Interviewer: The surface in question is a stretch of helix and neighbouring loops on the chi subunit of DNA polymerase III from Oleispira, with both aromatic and acidic side chains.

The target sequence is: MTDIDFYILSAQEPQQRLDFACRLVEKAYRSRCKVYVHFDSEIQAKTFDELLWSYRDNSFIPHGLVASDALEDNCPVHIGFGDQQPPHFDVLLNLATEIPSTFARHKRLLEIVIQQDAVLTSTRLHYKFYKERGYPINNIDMRISD

The starting 75-residue minibinder is: QPLSDEEIAALIDAIFSEALRRARRRGLRLSDSFQEAFQLVGEIFGEEGMRSPAFRRFKQRYKEELYRRRAAAAQ

Computed backbone of the complex, before any changes:
């Protein structure tokens, strides 16, 4: 059964959400997980693809957009949108307003919450959806410092 | 005798150019060849090597080759 993590940030800006997403992708990649990052639109997916290339100068995270033959390039990280099929099912990082129909095939699903109305609305609906279906949810509240 | 920053960059460039040549051979995937080269750079030069301008050039060349292959495959 898919394990679901909600990362709850104090950040308010959409760019801060994307910057944190890059950190999660890098963490998962360093743990030898394959990561599928999901967006609503092709424009958003392309924007994140470029961001991940420039996110940190001293990193190398091989990644690319989902394509018809993406499995043959053996990239550990793929970025997709809409109803595209994920090429692997270790980790799903969901940055879309919709939950992808394939979500339950993944071992882990990551959600990122920021203090912006649109994201709060969509991620609350995601939380309710998972909870009503009995998925285990781990809340990681980054607004609370040790 | 320690290597200069320019000598380190030249070695990194050579390692990654070889990775591209190997990836063009039958049976080697682009990401596998470049991940091996990246690991070798890390083992030889550490994090300081990864800050070299040669490494930024390498990432751009990998990105260009990856997307060229994907465009060709979609035809």
């Amino acid at each position: 059964m898919t394990d679901i993590d909600f990362y709850i940030l104090s950040a308010q800006e959409p760019q801060q959400r994307l910057d944190f997403a890059c950190r999660l992708v890098e963490k998962a990649y360093r743990s030898r997980c394959k990561v599928y990052v999901h967006f609503d639109s092709e424009i958003q997916a392309k924007t994140f693809d470029e961001l991940l290339w420039s996110y940190r100068d001293n990193s190398f995270i091989p990644h690319g957009l989902v394509a018809s033959d993406a499995l043959e390039d053996n990239c550990p990280v793929h970025i997709g949108f809409g109803d595209q099929q994920p090429p692997h099912f270790d980790v799903l990082l969901n940055l879309a307003t919709e939950i992808p129909s394939t979500f339950a095939r993944h071992k882990r699903l990551l959600e990122i919450v920021i203090q912006q109305d649109a994201v709060l609305t969509s991620t609350r609906l995601h939380y309710k959806f998972y909870k009503e279906r009995g998925y285990p949810i781990n809340n990681i509240d980054m607004r609370i410092s040790d | 005798q320690p290597l200069s920053d320019e000598e380190i960059a030249a070695l990194i460039d050579a390692i990654f150019s070889e990775a591209l040549r190997r990836a063009r051979r039958r049976g080697l995937r682009l990401s596998d060849s470049f991940q091996e080269a990246f690991q070798l750079v890390g083992e030889i030069f550490g994090e300081e090597g990864m800050r070299s301008p040669a490494f930024r050039r390498f990432k751009q060349r990998y990105k260009e080759e990856l997307y060229r292959r994907r465009a060709a495959a979609a035809q």

Designer: All structures and binding effects here are computed, and none is measured. Each step edits the parent, meaning the best design so far.

Interviewer: The starting design has no reliable pose, so binder K59, in helix 4, has no known partners. How would K59Y change the interaction?

Designer: It is predicted to weaken it. The pose remains uncertain, so contacts offer no explanation. Lysine stays.

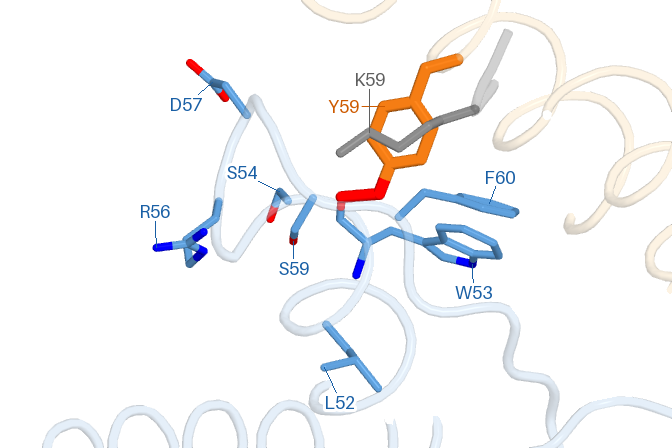
K59Y near target W53, S59 and F60, with the old side chain gray, the new one orange and target residues blue. The close-ups each come from a single predicted structure, whose polar contacts are dashed; the text counts only contacts that most of the models share.

Interviewer: I'm tempted to skip D32P, at a binder loop residue whose contacts are equally uncertain. Would I miss a better binder?

Designer: Yes, predicted binding improves greatly, and this becomes the parent. A pose emerges in which the proline only grazes target A70. Proline restricts the backbone, so it may help by settling the loop's shape.

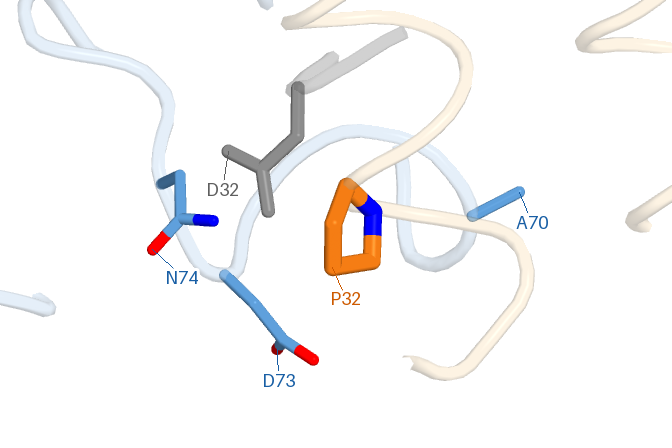
D32P near target A70, D73 and N74, with the old binder laid onto the new pose.

Interviewer: In binder helix 2, Q35 rests against target N74, while I44 makes no lasting contact. Is the effect of Q35E/I44R positive, negative or null?

Designer: Positive in the prediction, so both edits carry forward. The glutamate brushes target N74 and P76, and the arginine has no steady partner. The pose shifts and binder F38 gains packing against target I61. That may explain the gain, but neither edit can be credited alone.

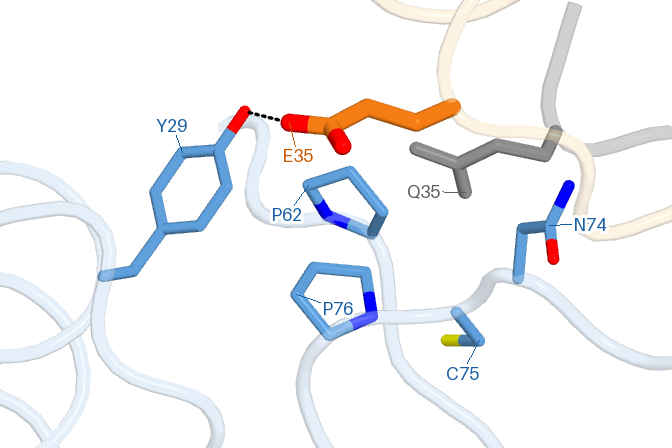
Q35E near target Y29, N74 and P76.

Interviewer: Binder L66, in helix 4, lies against target W53. Does L66Q compromise binding?

Designer: Yes, predicted binding falls sharply. Glutamine still reaches the tryptophan, but binder K59 loses its packing there. A polar amide is probably a poor cover for that broad ring.

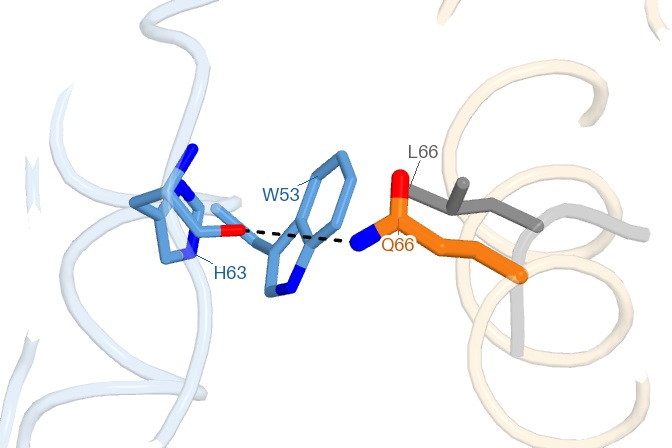
L66Q near target W53 and H63.

Interviewer: Binder loop residue S31 lightly touches target E72 and D73. What would S31V do?

Designer: It is expected to weaken binding greatly. Valine holds no steady contact. A branched, nonpolar side chain may suit neither this loop's shape nor its acidic neighbours.

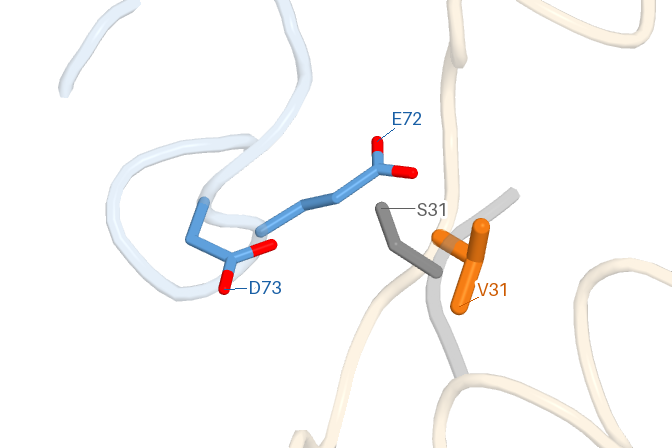
S31V near target E72 and D73.

Interviewer: Binder K63, in helix 4, forms a salt bridge with target E50 and leans on target W53. Would dropping K63H cost me a better binder?

Designer: No, predicted binding declines steeply. Histidine keeps the packing and hydrogen-bonds to target E50, and binder K59 gains a hydrogen bond to target S59. Those apparently cannot replace the salt bridge, which a shorter, mostly neutral histidine doesn't make.

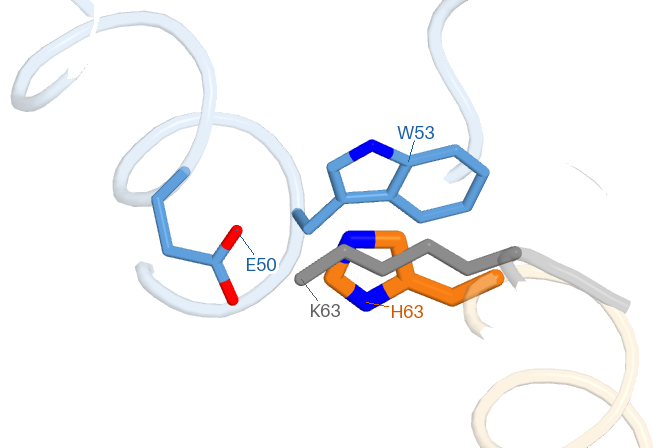
K63H near target E50 and W53.

Interviewer: Binder R29, in the loop, packs against target E72, and binder R70, in helix 4, hydrogen-bonds to the backbone of target H63. Is R29E/R70H positive, negative or null?

Designer: Strongly negative, as modelled. The glutamate has no stable contact, and the histidine just skims target E72. Removing two positive charges and adding a negative one beside an acidic loop is a plausible cause, though the edits can't be separated.

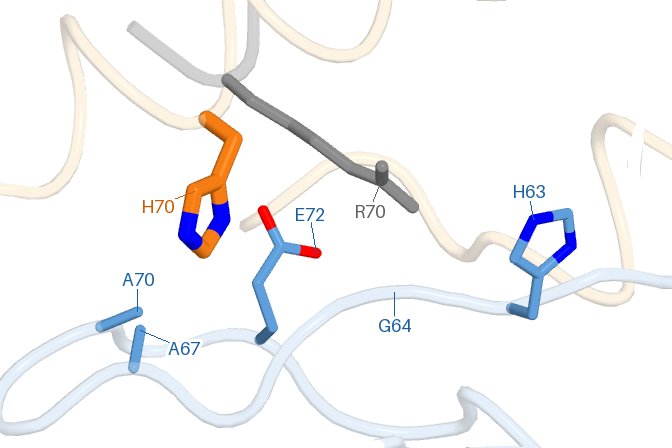
R70H near target H63, G64 and E72.

Interviewer: Binder Y62, in helix 4, sits against target W53 and F60. Does Y62F compromise binding?

Designer: No, it is predicted to roughly match the parent. Phenylalanine keeps both contacts, suggesting that the ring matters and the hydroxyl is dispensable. The parent retains tyrosine.

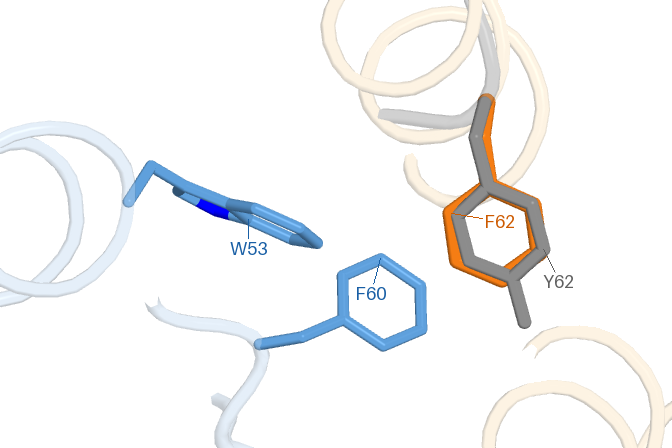
Y62F near target W53 and F60.

Interviewer: Back to binder S31 and its light contact with target E72 and D73. How would S31N change things?

Designer: Predicted binding hardly changes, so serine stays. Asparagine grazes target L71, and binder S33 gains a hydrogen bond to target N74. Set beside valine, this suggests the position prefers a small polar residue.

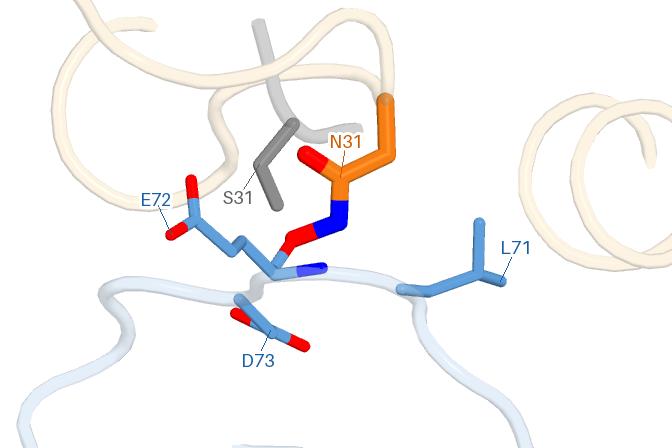
S31N near target L71, E72 and D73.

Interviewer: Binder Y67, in helix 4, hydrogen-bonds to target D49 and W53 and also packs on that tryptophan. Would leaving out Y67F mean missing a better binder?

Designer: No, computed binding declines. The ring packs against target E50 and W53, and binder E35 settles against target N74, but both hydrogen bonds disappear. Unlike the hydroxyl on binder Y62, this one seems to matter.

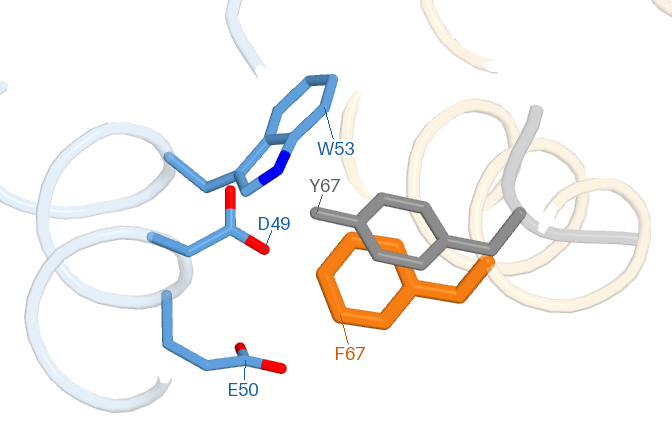
Y67F near target D49, E50 and W53.

Interviewer: Binder E35 only brushes target N74 and P76. Which way does E35F move affinity?

Designer: Downward, in the prediction. Phenylalanine packs against target P62 and C75, and the pose shifts. The bulky ring may gain its contacts at the expense of the overall fit.

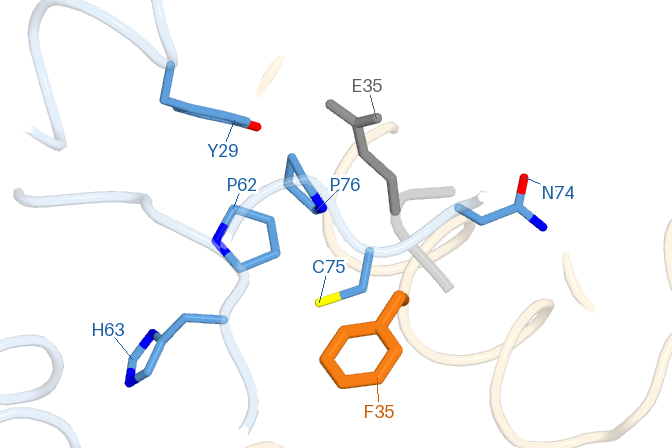
E35F near target P62, N74, C75 and P76.

Interviewer: Binder F38, in helix 2, nestles among target W53, F60, I61 and P62. Does F38L compromise binding?

Designer: Yes, severely, according to the model. Leucine touches target Y29 and F60 in a shifted pose. Binder E35 gains a salt bridge to target R32 and binder F55 meets target N58, but binder K59 loses its packing on target W53. Leucine is probably too small to span the hydrophobic patch.

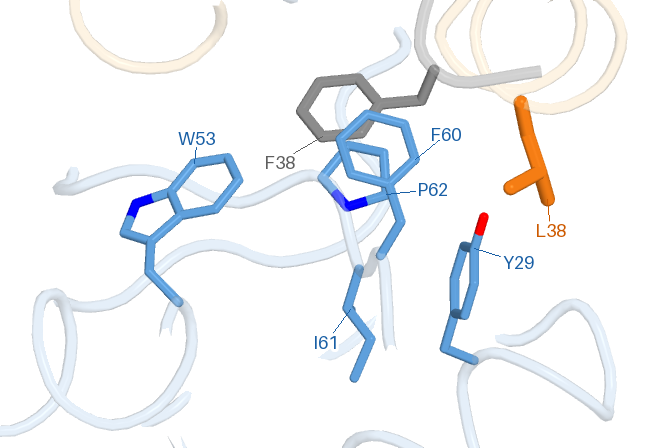
F38L near target Y29, W53, F60, I61 and P62.

Interviewer: Binder M50, in helix 3, rests on target F60. How would M50W change the interaction?

Designer: It is predicted to weaken it. Tryptophan keeps that contact, binder F55 reaches target N58, and binder R70 pairs with target E72. However, binder F38 loses target W53 and I61, so the extra bulk may unseat more valuable packing.

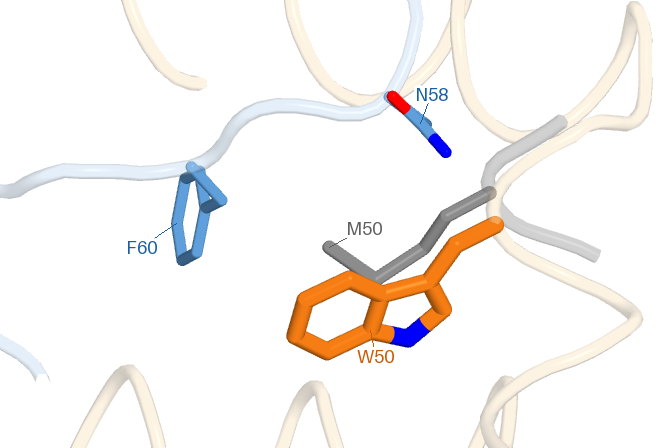
M50W near target N58 and F60.

Interviewer: Binder F38 has its four hydrophobic partners, and binder F55, in helix 4, lies on target F60. Would I miss a better binder by skipping F38Y/F55P?

Designer: No, predicted binding drops sharply, and no reliable pose remains. A buried hydroxyl could be costly, and proline removes a ring and may disturb the helix. Either or both could be responsible.

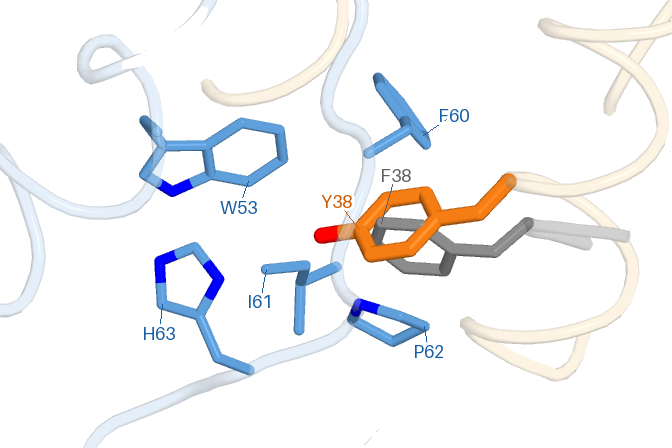
F38Y near target W53, F60, I61 and P62.

Interviewer: Binder loop residue F34 has no steady target contact. Is F34M positive, negative or null?

Designer: Negative, as computed, even though methionine packs against target P62, H63 and C75. The contacts don't explain the loss. Perhaps phenylalanine supports the binder's own structure.

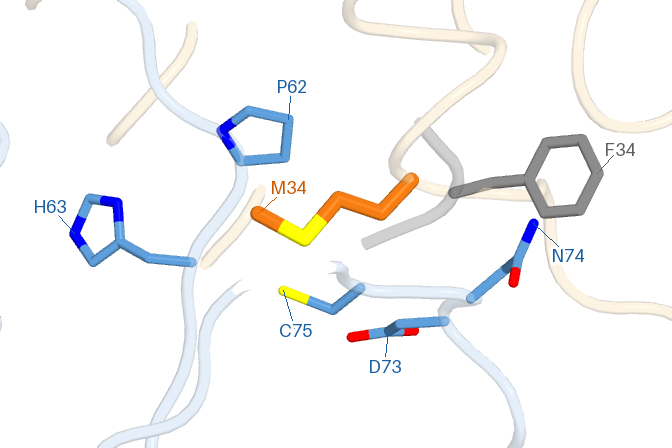
F34M near target P62, H63 and C75.

Interviewer: Binder F55 again, lying on target F60. Does F55Y compromise binding?

Designer: Yes, the predicted loss is large, and the pose becomes uncertain. With just a hydroxyl added, the likely inference is that this spot needs a wholly nonpolar ring.

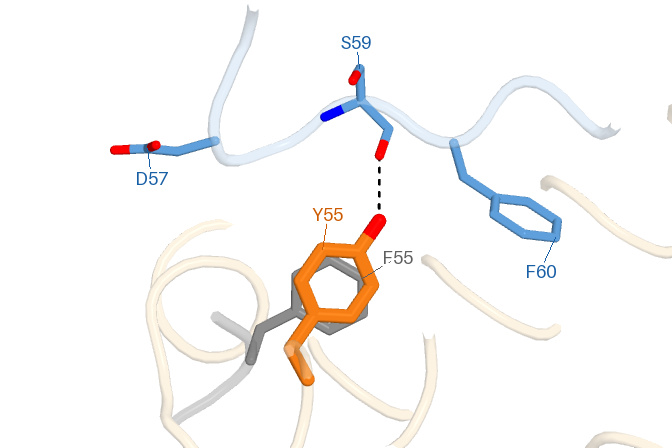
F55Y near target D57, S59 and F60.

Interviewer: Binder R56, in helix 4, packs against target D57 and forms a salt bridge with it. What would R56H do?

Designer: It is expected to weaken binding. Histidine scarcely reaches the aspartate, and the salt bridge goes. Arginine's length and charge both seem useful.

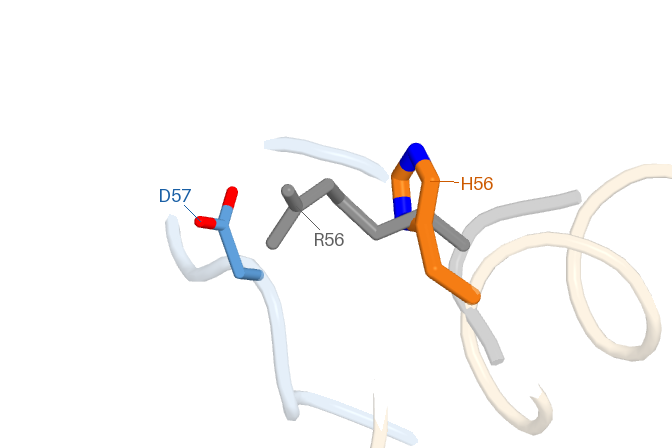
R56H near target D57.

Interviewer: Binder R70 hydrogen-bonds to the backbone of target H63. If I drop R70L, do I miss a better binder?

Designer: No, predicted binding falls steeply, with no dependable pose. Leucine offers neither a hydrogen bond nor a charge. This suggests that the arginine matters in itself, and that its loss may have contributed to the R29E/R70H result.

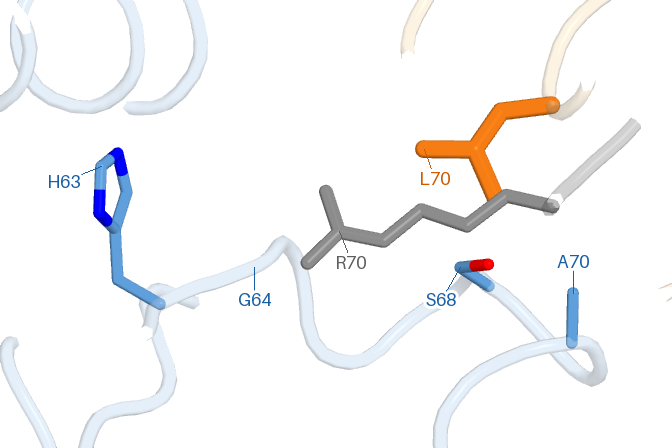
R70L near target H63, G64 and A70.

Interviewer: Binder loop residue L30 just grazes target E72. Is L30F positive, negative or null?

Designer: Positive in the prediction, and it becomes the parent. Phenylalanine has no steady target contact, but binder R29 now packs against target L71, and binder K59 hydrogen-bonds to target S59. The benefit is probably indirect, perhaps through the loop's shape.

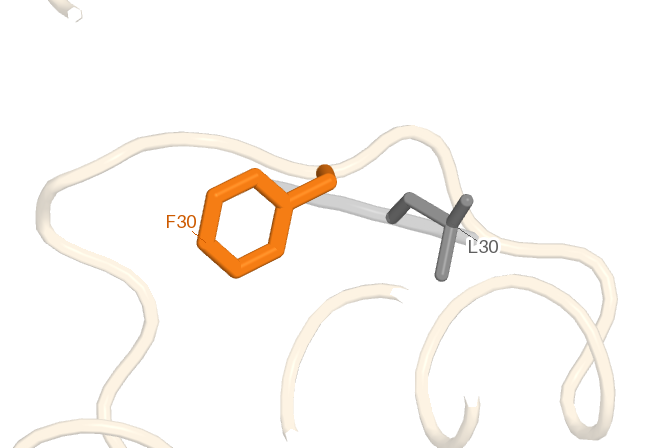
L30F, with no target residue close enough to be drawn.

Interviewer: Which design comes out best overall?

Designer: The one carrying L30F/D32P/Q35E/I44R. It has a confidently modelled interface and is predicted to bind far better than the start.

Its sequence is: QPLSDEEIAALIDAIFSEALRRARRRGLRFSPSFEEAFQLVGERFGEEGMRSPAFRRFKQRYKEELYRRRAAAAQ

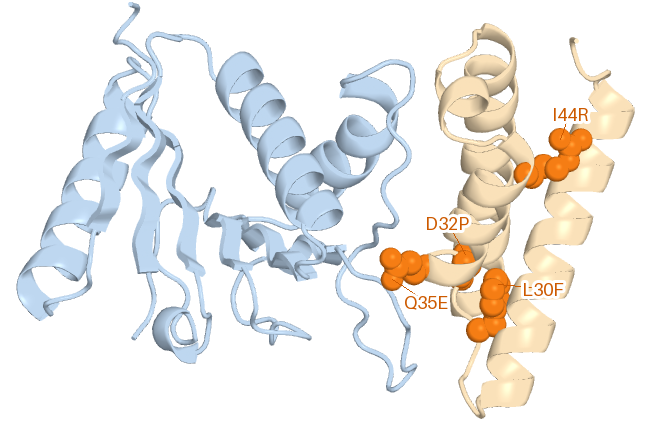
The final complex, with the target pale blue, the binder pale orange and side chains that differ from the start as orange spheres.

Interviewer: So what does this target want from a binder?

Designer: The predictions favor close hydrophobic cover over target W53 and F60. On the binder, that means phenylalanine at 38 and 55, an aromatic ring at 62, leucine at 66 and methionine rather than tryptophan at 50.

Around that core they favor long, positive side chains and well-placed hydrogen bonds. In the final model, binder K63 pairs with target E50, binder R70 now pairs with target D49, and binder Y67 hydrogen-bonds to both acids. Binder R56 lies against target D57, while binder K59 packs on the two target rings and hydrogen-bonds to the backbone nearby. Binder E35 hydrogen-bonds to target Y29. In the binder's loop, the preference is for proline at 32, phenylalanine at 30 and 34, and a small polar residue at 31.

The predictions argue against adding polar groups at binder positions 55 and 66, shrinking F38, putting large rings at 35 or 50, removing the Y67 hydroxyl, or replacing the basic residues at 56, 63 and 70. New contacts tend not to help when they disturb the fit around target W53 and F60.